# Fitting a nanobody to a gp18 domain from Asaia

A phenylalanine sits on one of the target's strands, with isoleucine and alanine nearby and a polar loop off to one side. This patch belongs to a cyanophage baseplate Pam3 plug gp18 domain-containing protein from Asaia, and the sequence here may be just one domain of it. The binder is a 120-residue nanobody. Structures and outcomes are all computed, so any effect on binding is a prediction that may be mistaken.

Target sequence: MTGIIPLTATPYQTLNIVLDGQNIRLDVQQRRTGVYLNVWLNDVQVVAGALALTDTYIVRAAYLGLPGDFAFIDLQGSDDPDYSGFGTRWFLFYSGA

Starting nanobody: QVQLQESGGGLVQAGGSLRLSCAASGSIESFEFLDWDRQAPGKQRELVATILKSGEALYADSVKGRFTISRDNAKNTVYLQMNSLKPEDTAVYYCNARQFRDGRIKPDYWGQGTQVTVSS

In silico complex, binder last:
Amino acid sequence: MTGIIPLTATPYQTLNIVLDGQNIRLDVQQRRTGVYLNVWLNDVQVVAGALALTDTYIVRAAYLGLPGDFAFIDLQGSDDPDYSGFGTRWFLFYSGA
Amino acid sequence: QVQLQESGGGLVQAGGSLRLSCAASGSIESFEFLDWDRQAPGKQRELVATILKSGEALYADSVKGRFTISRDNAKNTVYLQMNSLKPEDTAVYYCNARQFRDGRIKPDYWGQGTQVTVSS
């Protein structure tokens, strides 16, 4: 499965989504130093506080059992994401195996 | 080894339409993103549109509602339909394929470009 994970322009949000047949909870948090992700796979947290960089896999640990990975795309440059531009400038992308 | 070649550029009057094509020498199914960029003289190259493996498309604000990107995996071809063209759209348009490599999204292949000129 490959596609855009819809985000709202808010400093904190939690999404419960099914990706590649797996139940994923995703926390997206704006902190002072950037945007961070927490990821649960079937109610077990597998990623805590991964820094989101543009054009870069956020998790980078496929051996943790995740069916894919996440990255932000900046449509207006190559800057790392900020919550104020979710849905207009920065888009969260999921790429599955 | 995948090579990309753009075509379909030309001279068109403002308000007109053009369809660009990007033909690949091999399969395009594995690429996470297939992009159209453009570069006007004296300006930085900018992303115009991108299409994902899923078929979802994202557009720069300057072209939303006027341009449409599409892909035909069977023909290994990416298209850019450009409608309501403006003189500001004048540029060399480039096709690019990107995929995740070593934890990053990297451009793997670029075409040579096709000139689009929009006269007022």
């Amino acid at each position: 499965m490959t596609g855009i994970i819809p985000l709202t322009a808010t400093p904190y949000q939690t999404l419960n989504i099914v990706l590649d047949g797996q139940n994923i909870r995703l926390d997206v948090q704006q902190r002072r130093t950037g945007v961070y992700l927490n990821v649960w796979l079937n109610d077990v947290q597998v990623v805590a506080g991964a820094l989101a960089l543009t054009d870069t896999y956020i998790v980078r640990a496929a051996y943790l059992g995740l069916p894919g990975d996440f990255a932000f795309i900046d449509l207006q440059g190559s800057d790392d994401p900020d919550y104020s531009g979710f849905g207009t400038r920065w888009f969260l992308f999921y790429s599955g195996a | 080894q995948v090579q990309l070649q753009e075509s379909g550029g030309g001279l068109v009057q403002a308000g007109g339409s053009l369809r660009l094509s990007c033909a690949a020498s091999g399969s395009i199914e594995s690429f996470e993103f297939l992009d159209w960029d453009r570069q006007a003289p004296g300006k930085q190259r900018e992303l115009v549109a991108t299409i994902l493996k899923s078929g979802e498309a994202l557009y720069a604000d300057s072209v939303k509602g006027r341009f449409t990107i599409s892909r035909d995996n069977a023909k290994n071809t990416v298209y850019l339909q450009m409608n309501s063209l403006k003189p500001e759209d004048t540029a060399v348009y480039y096709c690019n394929a990107r995929q995740f490599r070593d934890g990053r999204i990297k451009p793997d292949y670029w075409g040579q470009g096709t000139q689009v000129t929009v006269s007022s």

Numbering runs sequentially along each chain, with no antibody scheme. The phenylalanine is the target's Phe93, which, together with Ile73, meets Phe33 from the nanobody's CDR1 loop. CDR2 lies along the target's Thr2 to Ile4 and reaches Leu75 and Phe91, while CDR3 faces the target loop around Asp55 and Tyr57. In each round, a script makes one or two swaps in the incumbent, the best design so far.

1. What does S54N do in CDR2? The binder's Ser54 rests against the target's Thr2 and hydrogen-bonds to its backbone. The swap brings a predicted gain, and the variant becomes the incumbent. Asn54 makes the same contacts, so they don't explain the difference, though the longer amide may reach the backbone more comfortably.

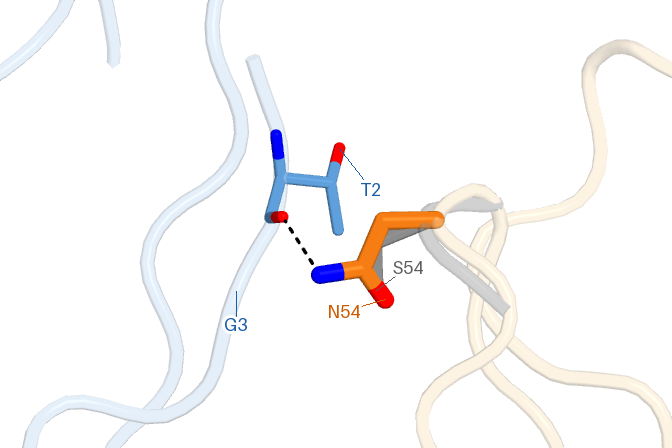
S54N beside the target's Thr2 and Gly3, with the old side chain gray, the new one orange and target residues blue. These views use one predicted model apiece and draw its polar contacts as dashes; the text goes by what most predictions agree on, which may be fewer bonds.

2. How do F33W and Y59M fare together? The binder's Phe33 lies against the target's Ile73 and Phe93, while its Tyr59 only grazes Leu75. Predicted binding is weaker, and the incumbent stays. Both new residues keep those partners, but in CDR3, Gly103 trades its backbone bond with the target's Tyr57 for one to Thr56, and Ile105 loses touch with Phe93. The larger ring may nudge that loop, although neither swap is tested alone.

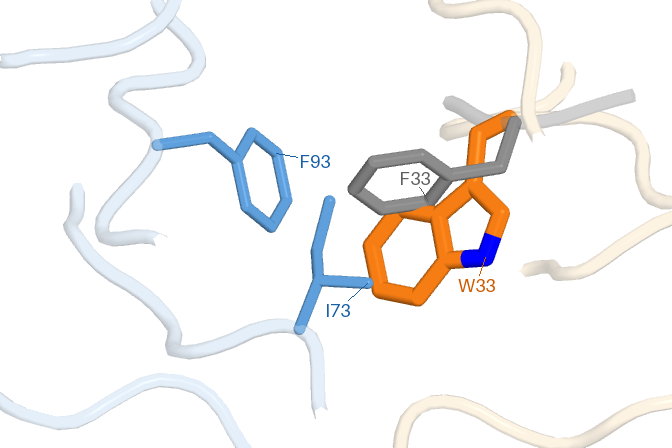
F33W with the target's Ile73 and Phe93.

3. What happens with E56H and G103V? The binder's Glu56 leans on the target's Ile4 and hydrogen-bonds to its backbone, and Gly103 pairs backbone to backbone with the target's Tyr57. The result is a large predicted loss, with no dependable model of the complex. Histidine may miss the backbone bond, or branched valine may strain CDR3. Both are dropped.

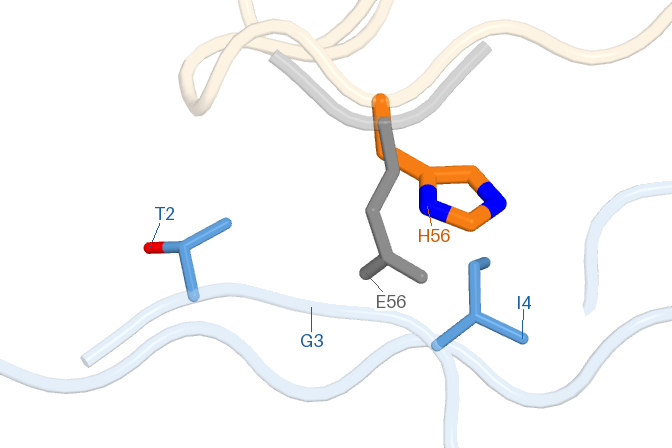
E56H next to the target's Thr2, Gly3 and Ile4.

4. Where do F33D and F100W lead? The binder's Phe33 covers the target's Ile73 and Phe93, and its Phe100 sits against Tyr57. Predicted binding is sharply reduced, so the incumbent stands. The variant has no trustworthy placement on the target. Burying a charged aspartate against oily side chains is probably costly, but tryptophan's bulk could also be responsible.

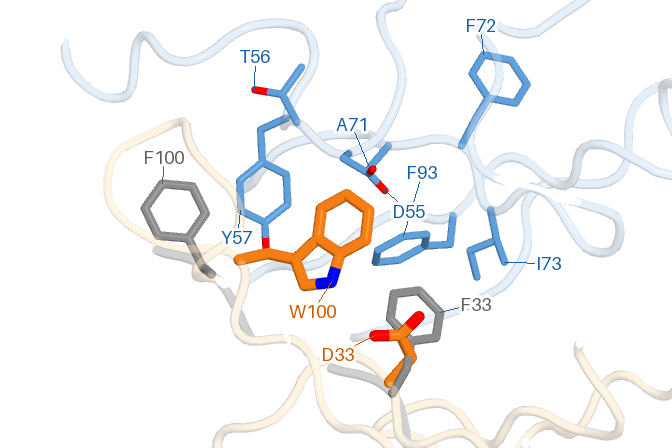
F100W and F33D among target residues including Tyr57, Ala71, Ile73 and Phe93.

5. What is the effect of R98K? Arg98, in CDR3, forms a salt bridge with the target's Asp55. Predicted binding is essentially unchanged, and arginine stays. Lys98 keeps the positive charge but makes no lasting contact with the target. This suggests the bridge adds little, as is common when water competes for both charges.

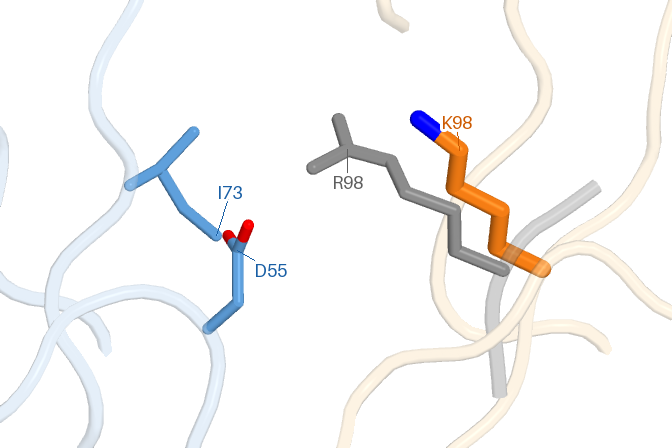
R98K near the target's Asp55 and Ile73.

6. What about R98P with G103Q? The binder's Arg98 bridges to the target's Asp55, and its Gly103 bonds to the backbone of Tyr57. This pair gives a predicted loss and is set aside. Pro98 has no stable partner, while Gln103 keeps the Tyr57 bond, adds a backbone bond to the target's Thr56 and lies against Arg60. The binder's Glu32 gains a bond to Thr2, but its Ile105 leaves Phe93. Since the salt bridge seems dispensable, proline's rigid backbone is a plausible culprit, though glutamine may contribute.

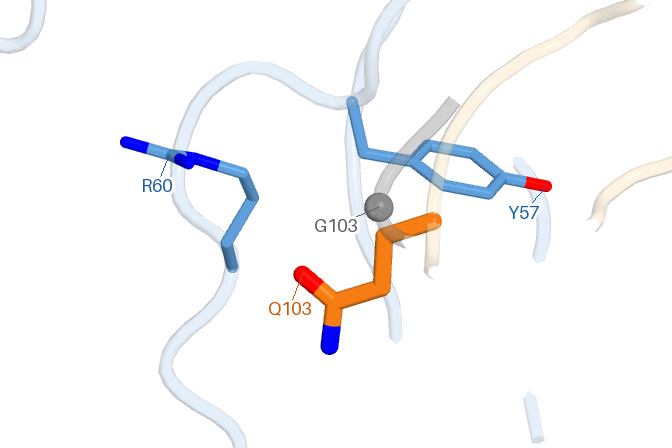
G103Q with the target's Tyr57 and Arg60.

7. How does the interface respond to F33N and L52A? The binder's Phe33 contacts the target's Ile73 and Phe93, and its Leu52 lies over Gly3 and Ile4. Predicted binding is far weaker, and neither swap is kept. No reliable arrangement of the two proteins emerges. Both swaps remove nonpolar surface, which may leave too little to anchor the nanobody.

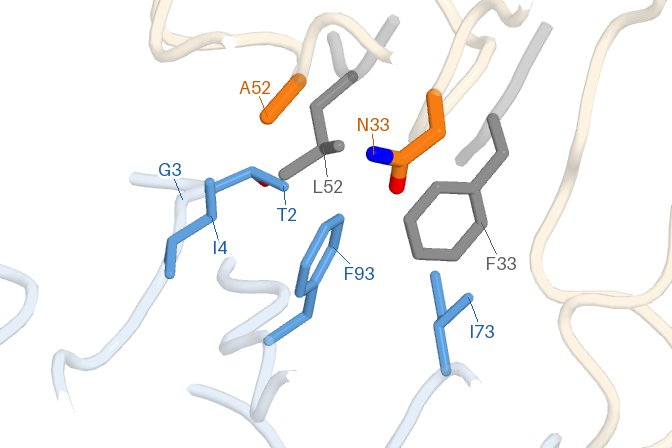
L52A and F33N facing the target's Thr2 to Ile4, Ile73 and Phe93.

8. What comes of K53Q and L58W in CDR2? Lys53 touches the target's Thr2, and Leu58 nestles against the target's Leu75 and Phe91. A large predicted loss leaves the incumbent in place. The modelled complex is too uncertain to read contacts from. Tryptophan may be too big for the space that leucine fills, but its effect can't be separated from glutamine's.

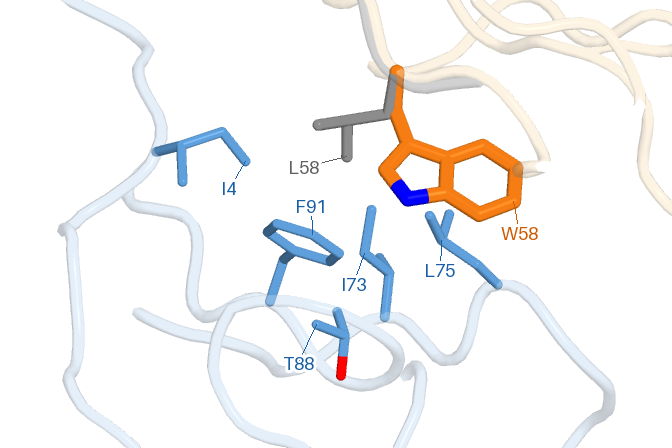
L58W, laid onto the earlier design's pose, with target residues including Ile4, Leu75 and Phe91.

9. What does L52R do on its own? The binder's Leu52 covers the target's Gly3 and Ile4. Predicted binding is greatly reduced, with no convincing bound position, and leucine stays. Here a single swap is responsible. A long, charged side chain probably fits poorly where a compact, nonpolar one lies close against the strand.

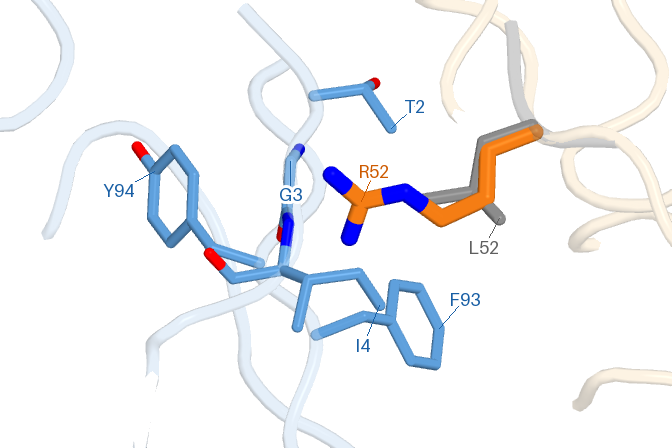
L52R, laid onto the earlier design's pose, with target residues including Gly3, Ile4 and Phe93.

10. And K53H, one position along? The binder's Lys53 rests on the target's Thr2. The variant shows a predicted loss and goes no further. His53 makes no consistent contact with the target, and the binder's Ile105 slips off Phe93. The ring may sit awkwardly at this edge, though the contacts offer no clear mechanism.

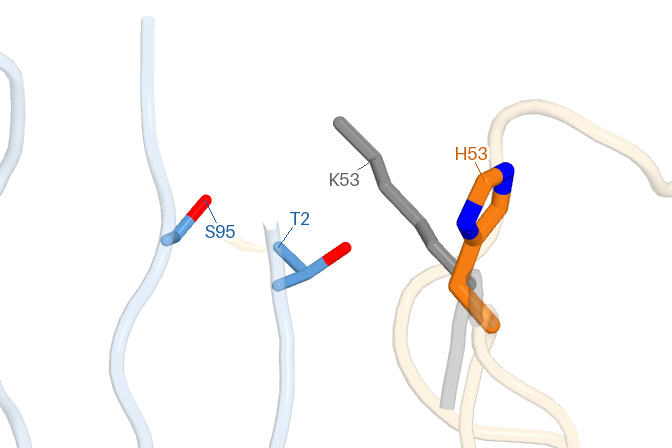
K53H near the target's Thr2 and Ser95.

11. How does F33W combine with L52F? The binder's Phe33 meets the target's Ile73 and Phe93, with its Leu52 nearby on Gly3 and Ile4. Predicted binding is much weaker, and the incumbent holds. This variant can't be placed with any assurance. Both residues stay hydrophobic but grow, so crowding is a reasonable guess. Trp33 still allowed a bound model in round 2, which casts suspicion on Phe52 or the combination.

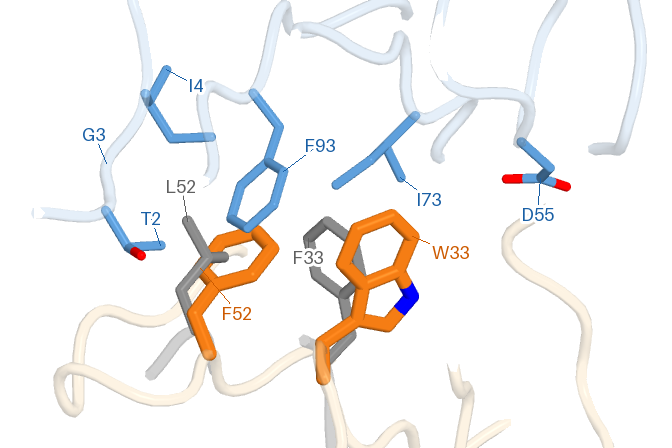
L52F and F33W with target residues including Gly3, Ile4, Ile73 and Phe93.

12. What do R104N and I105L change in CDR3? Arg104 just brushes the target's Asp55 and Thr56. Ile105 pairs backbones with Asp55 and lies against both it and the target's Phe93. The predicted gain is large, and both swaps enter the incumbent. Asn104 hydrogen-bonds to the target's Thr56 and Arg60, while Leu105 keeps the Asp55 contacts and gives up Phe93. The binder's Phe100 now reaches Ala71, and the Gly103 backbone bonds to Arg60. A short, neutral amide may let the loop settle nearer that positive target residue, but the credit belongs to the pair.

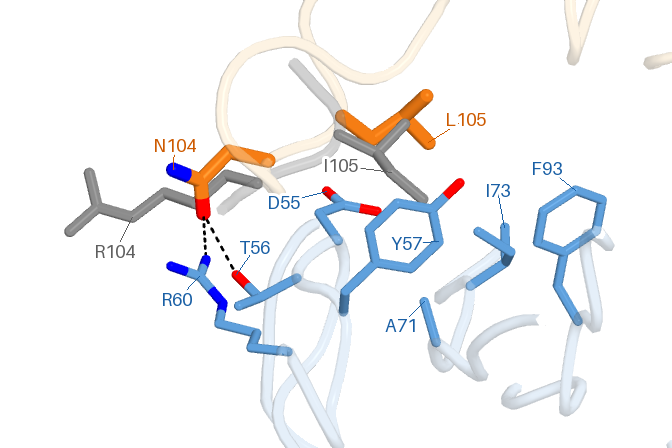
I105L and R104N with target residues including Asp55, Thr56, Arg60 and Phe93.

13. What follows from E32M and F100S? The binder's Glu32 touches the target's Phe93 and hydrogen-bonds to Ser95, while its Phe100 now spans Tyr57, Ala71 and Phe93. Predicted binding is heavily reduced, and both swaps are discarded. Met32 contacts the target's Thr2 and Phe93, and Ser100 retains only Tyr57. CDR3 gains some contacts with the target loop, but the bonds from Gly103 to Arg60 and from Asn104 to Thr56 disappear. Serine probably leaves a gap where the ring was, though methionine may share the blame.

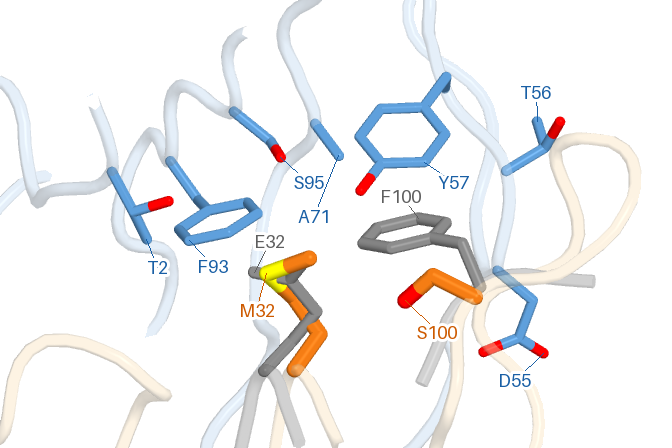
E32M and F100S with target residues including Tyr57, Ala71, Phe93 and Ser95.

14. How do F100L and G103A compare with the incumbent? The binder's Phe100 contacts the target's Tyr57, Ala71 and Phe93, and the Gly103 backbone bonds to Tyr57 and Arg60. Together they produce a large predicted loss and are not kept. Leu100 reaches only Tyr57. Ala103 keeps the Tyr57 bond and adds one to the target's Thr56, but merely rests against Arg60, and the binder's Asn104 loses its Thr56 bond. The echo of round 13 suggests that position 100 needs the ring's reach, although alanine's part is unresolved.

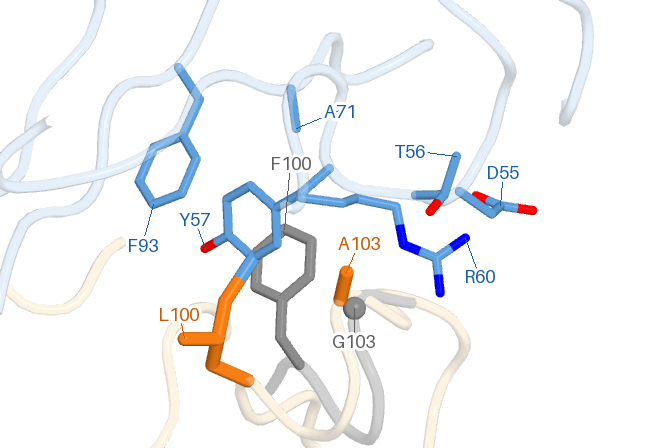
G103A and F100L with target residues including Tyr57, Arg60, Ala71 and Phe93.

15. What does F33Q do alone? The binder's Phe33 sits against the target's Ile73 and Phe93. Predicted binding is weaker, so phenylalanine remains. Gln33 holds on to Ile73 only. The binder's Leu52 and Leu58 pick up Ile73 and its Glu32 bonds to Tyr57, but Glu32 loses Phe93, Leu52 loses Gly3 and Phe100 loses Ala71. A flexible amide seems a poor stand-in for a flat ring, which may also help position its neighbors.

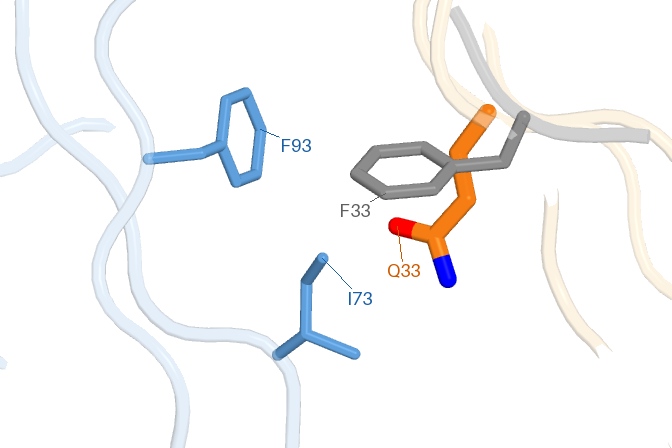
F33Q with the target's Ile73 and Phe93.

16. What difference do E32N and K53T make? The binder's Glu32 touches the target's Phe93 and bonds to Ser95, while its Lys53 now only skims Thr2. Predicted binding is improved, and this variant takes over as the incumbent. Asn32 makes just glancing contact with Phe93 and Ser95, and Thr53 still skims Thr2. The contacts don't account for the gain. Shorter, uncharged side chains may be cheaper to accommodate at the rim, but neither swap is isolated.

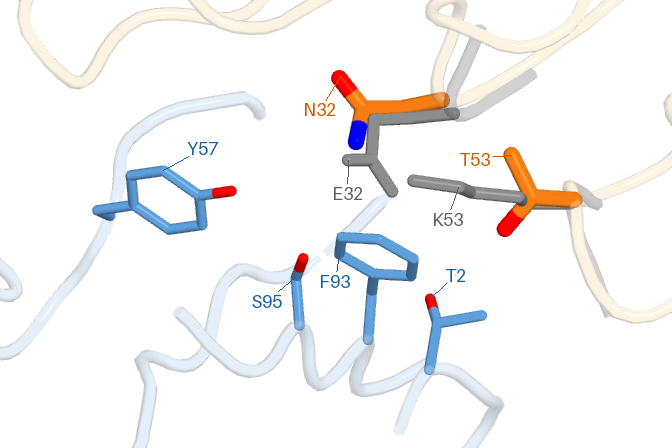
E32N and K53T near the target's Thr2, Tyr57, Phe93 and Ser95.

17. How do Q99A and G103Y play out? The binder's Gln99 has no persistent contact with the target, and its Gly103 pairs backbones with the target's Tyr57. There is a large predicted loss, and the incumbent is retained. Ala99 also stays clear of the target. Tyr103 lies against Tyr57 and Arg60 but lacks the backbone bond, and the binder's Phe100 loses contact with the target's Thr56. Either swap could be distorting CDR3.

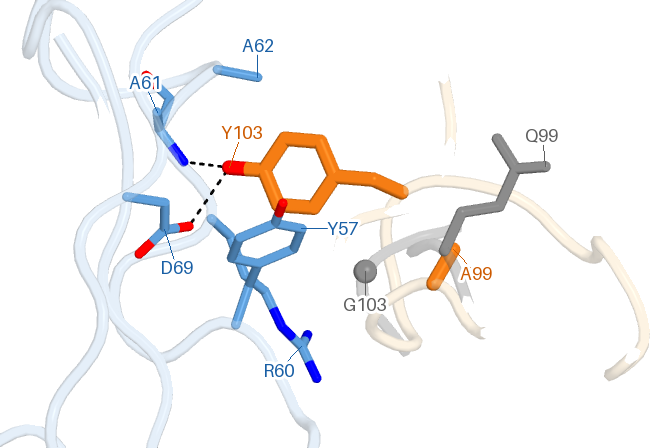
G103Y and Q99A with target residues including Tyr57 and Arg60.

18. And if G103Y comes with E29S? The binder's Glu29, in CDR1, has no regular partner on the target, while its Gly103 makes the Tyr57 backbone bond. Predicted binding is about the same, so neither swap is adopted. Ser29 remains out of contact, and Tyr103 lies against the target's Tyr57 and Arg60, this time with the backbone bond intact. Tyrosine therefore seems tolerable here. That points toward Q99A in round 17, perhaps because Gln99 supports the loop's shape, though a compensating effect of E29S can't be excluded.

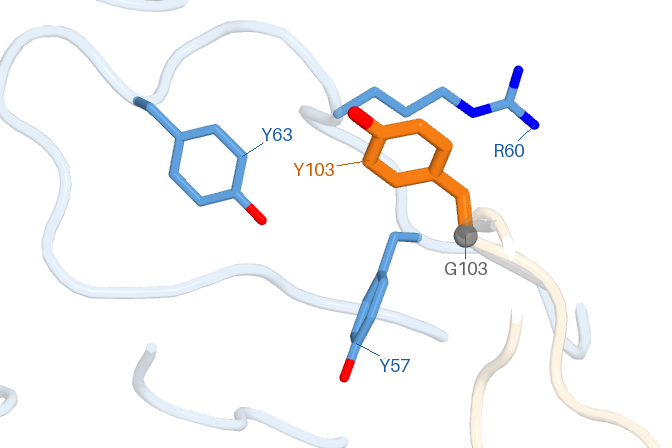
G103Y with the target's Tyr57, Arg60 and Tyr63.

The best design overall is the incumbent from round 16, carrying E32N, K53T, S54N, R104N and I105L. Its predicted binding is much stronger than the starting nanobody's, and its interface is modelled with confidence.

Final nanobody: QVQLQESGGGLVQAGGSLRLSCAASGSIESFNFLDWDRQAPGKQRELVATILTNGEALYADSVKGRFTISRDNAKNTVYLQMNSLKPEDTAVYYCNARQFRDGNLKPDYWGQGTQVTVSS

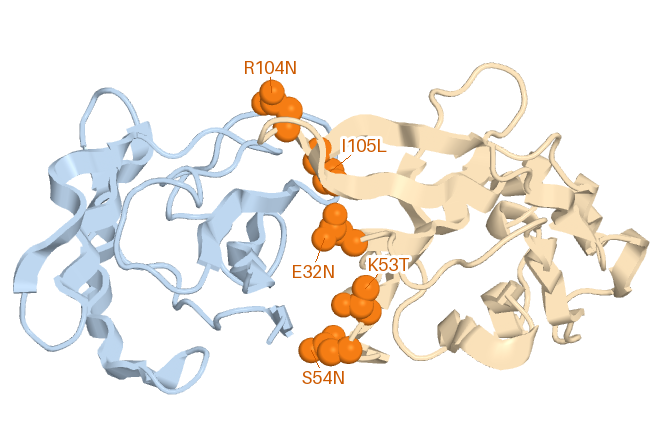
The whole final complex, with the target pale blue, the binder pale orange and the side chains that differ from the start shown as orange spheres.

So what does this target want from a binder? The predictions favor a closely fitted hydrophobic center. The binder's Phe33 covers the target's Ile73 and Phe93, and its Phe100 spans Thr56, Tyr57, Ala71 and Phe93. Leucines complete the patch: Leu52 on the target's Gly3, Ile4 and Phe93, Leu58 on Ile4, Leu75 and Phe91, and the framework's Leu47 on Leu75. Single swaps support the choices at 33 and 52, the evidence at 58 and 100 comes only from pairs, and 47 is untested.

Around that center, the predictions favor polar groups that meet the target's backbone and loop. The binder's Asn54 and Glu56 bond to the backbone of Thr2 and Ile4. In CDR3, Asn104 bonds to the target's Thr56, and the backbones of Asp102, Gly103 and Leu105 bond to Arg60, Tyr57 and Asp55, respectively. Small, neutral residues at binder positions 32 and 53 do well together, while the salt bridge from Arg98 appears optional.

The predictions argue against charged or polar residues in the hydrophobic center, against shrinking or enlarging its side chains, and against histidine at 53. They also suggest caution with swaps that could reshape CDR3, such as proline at 98 or alanine at 99, even where the side chain never reaches the target.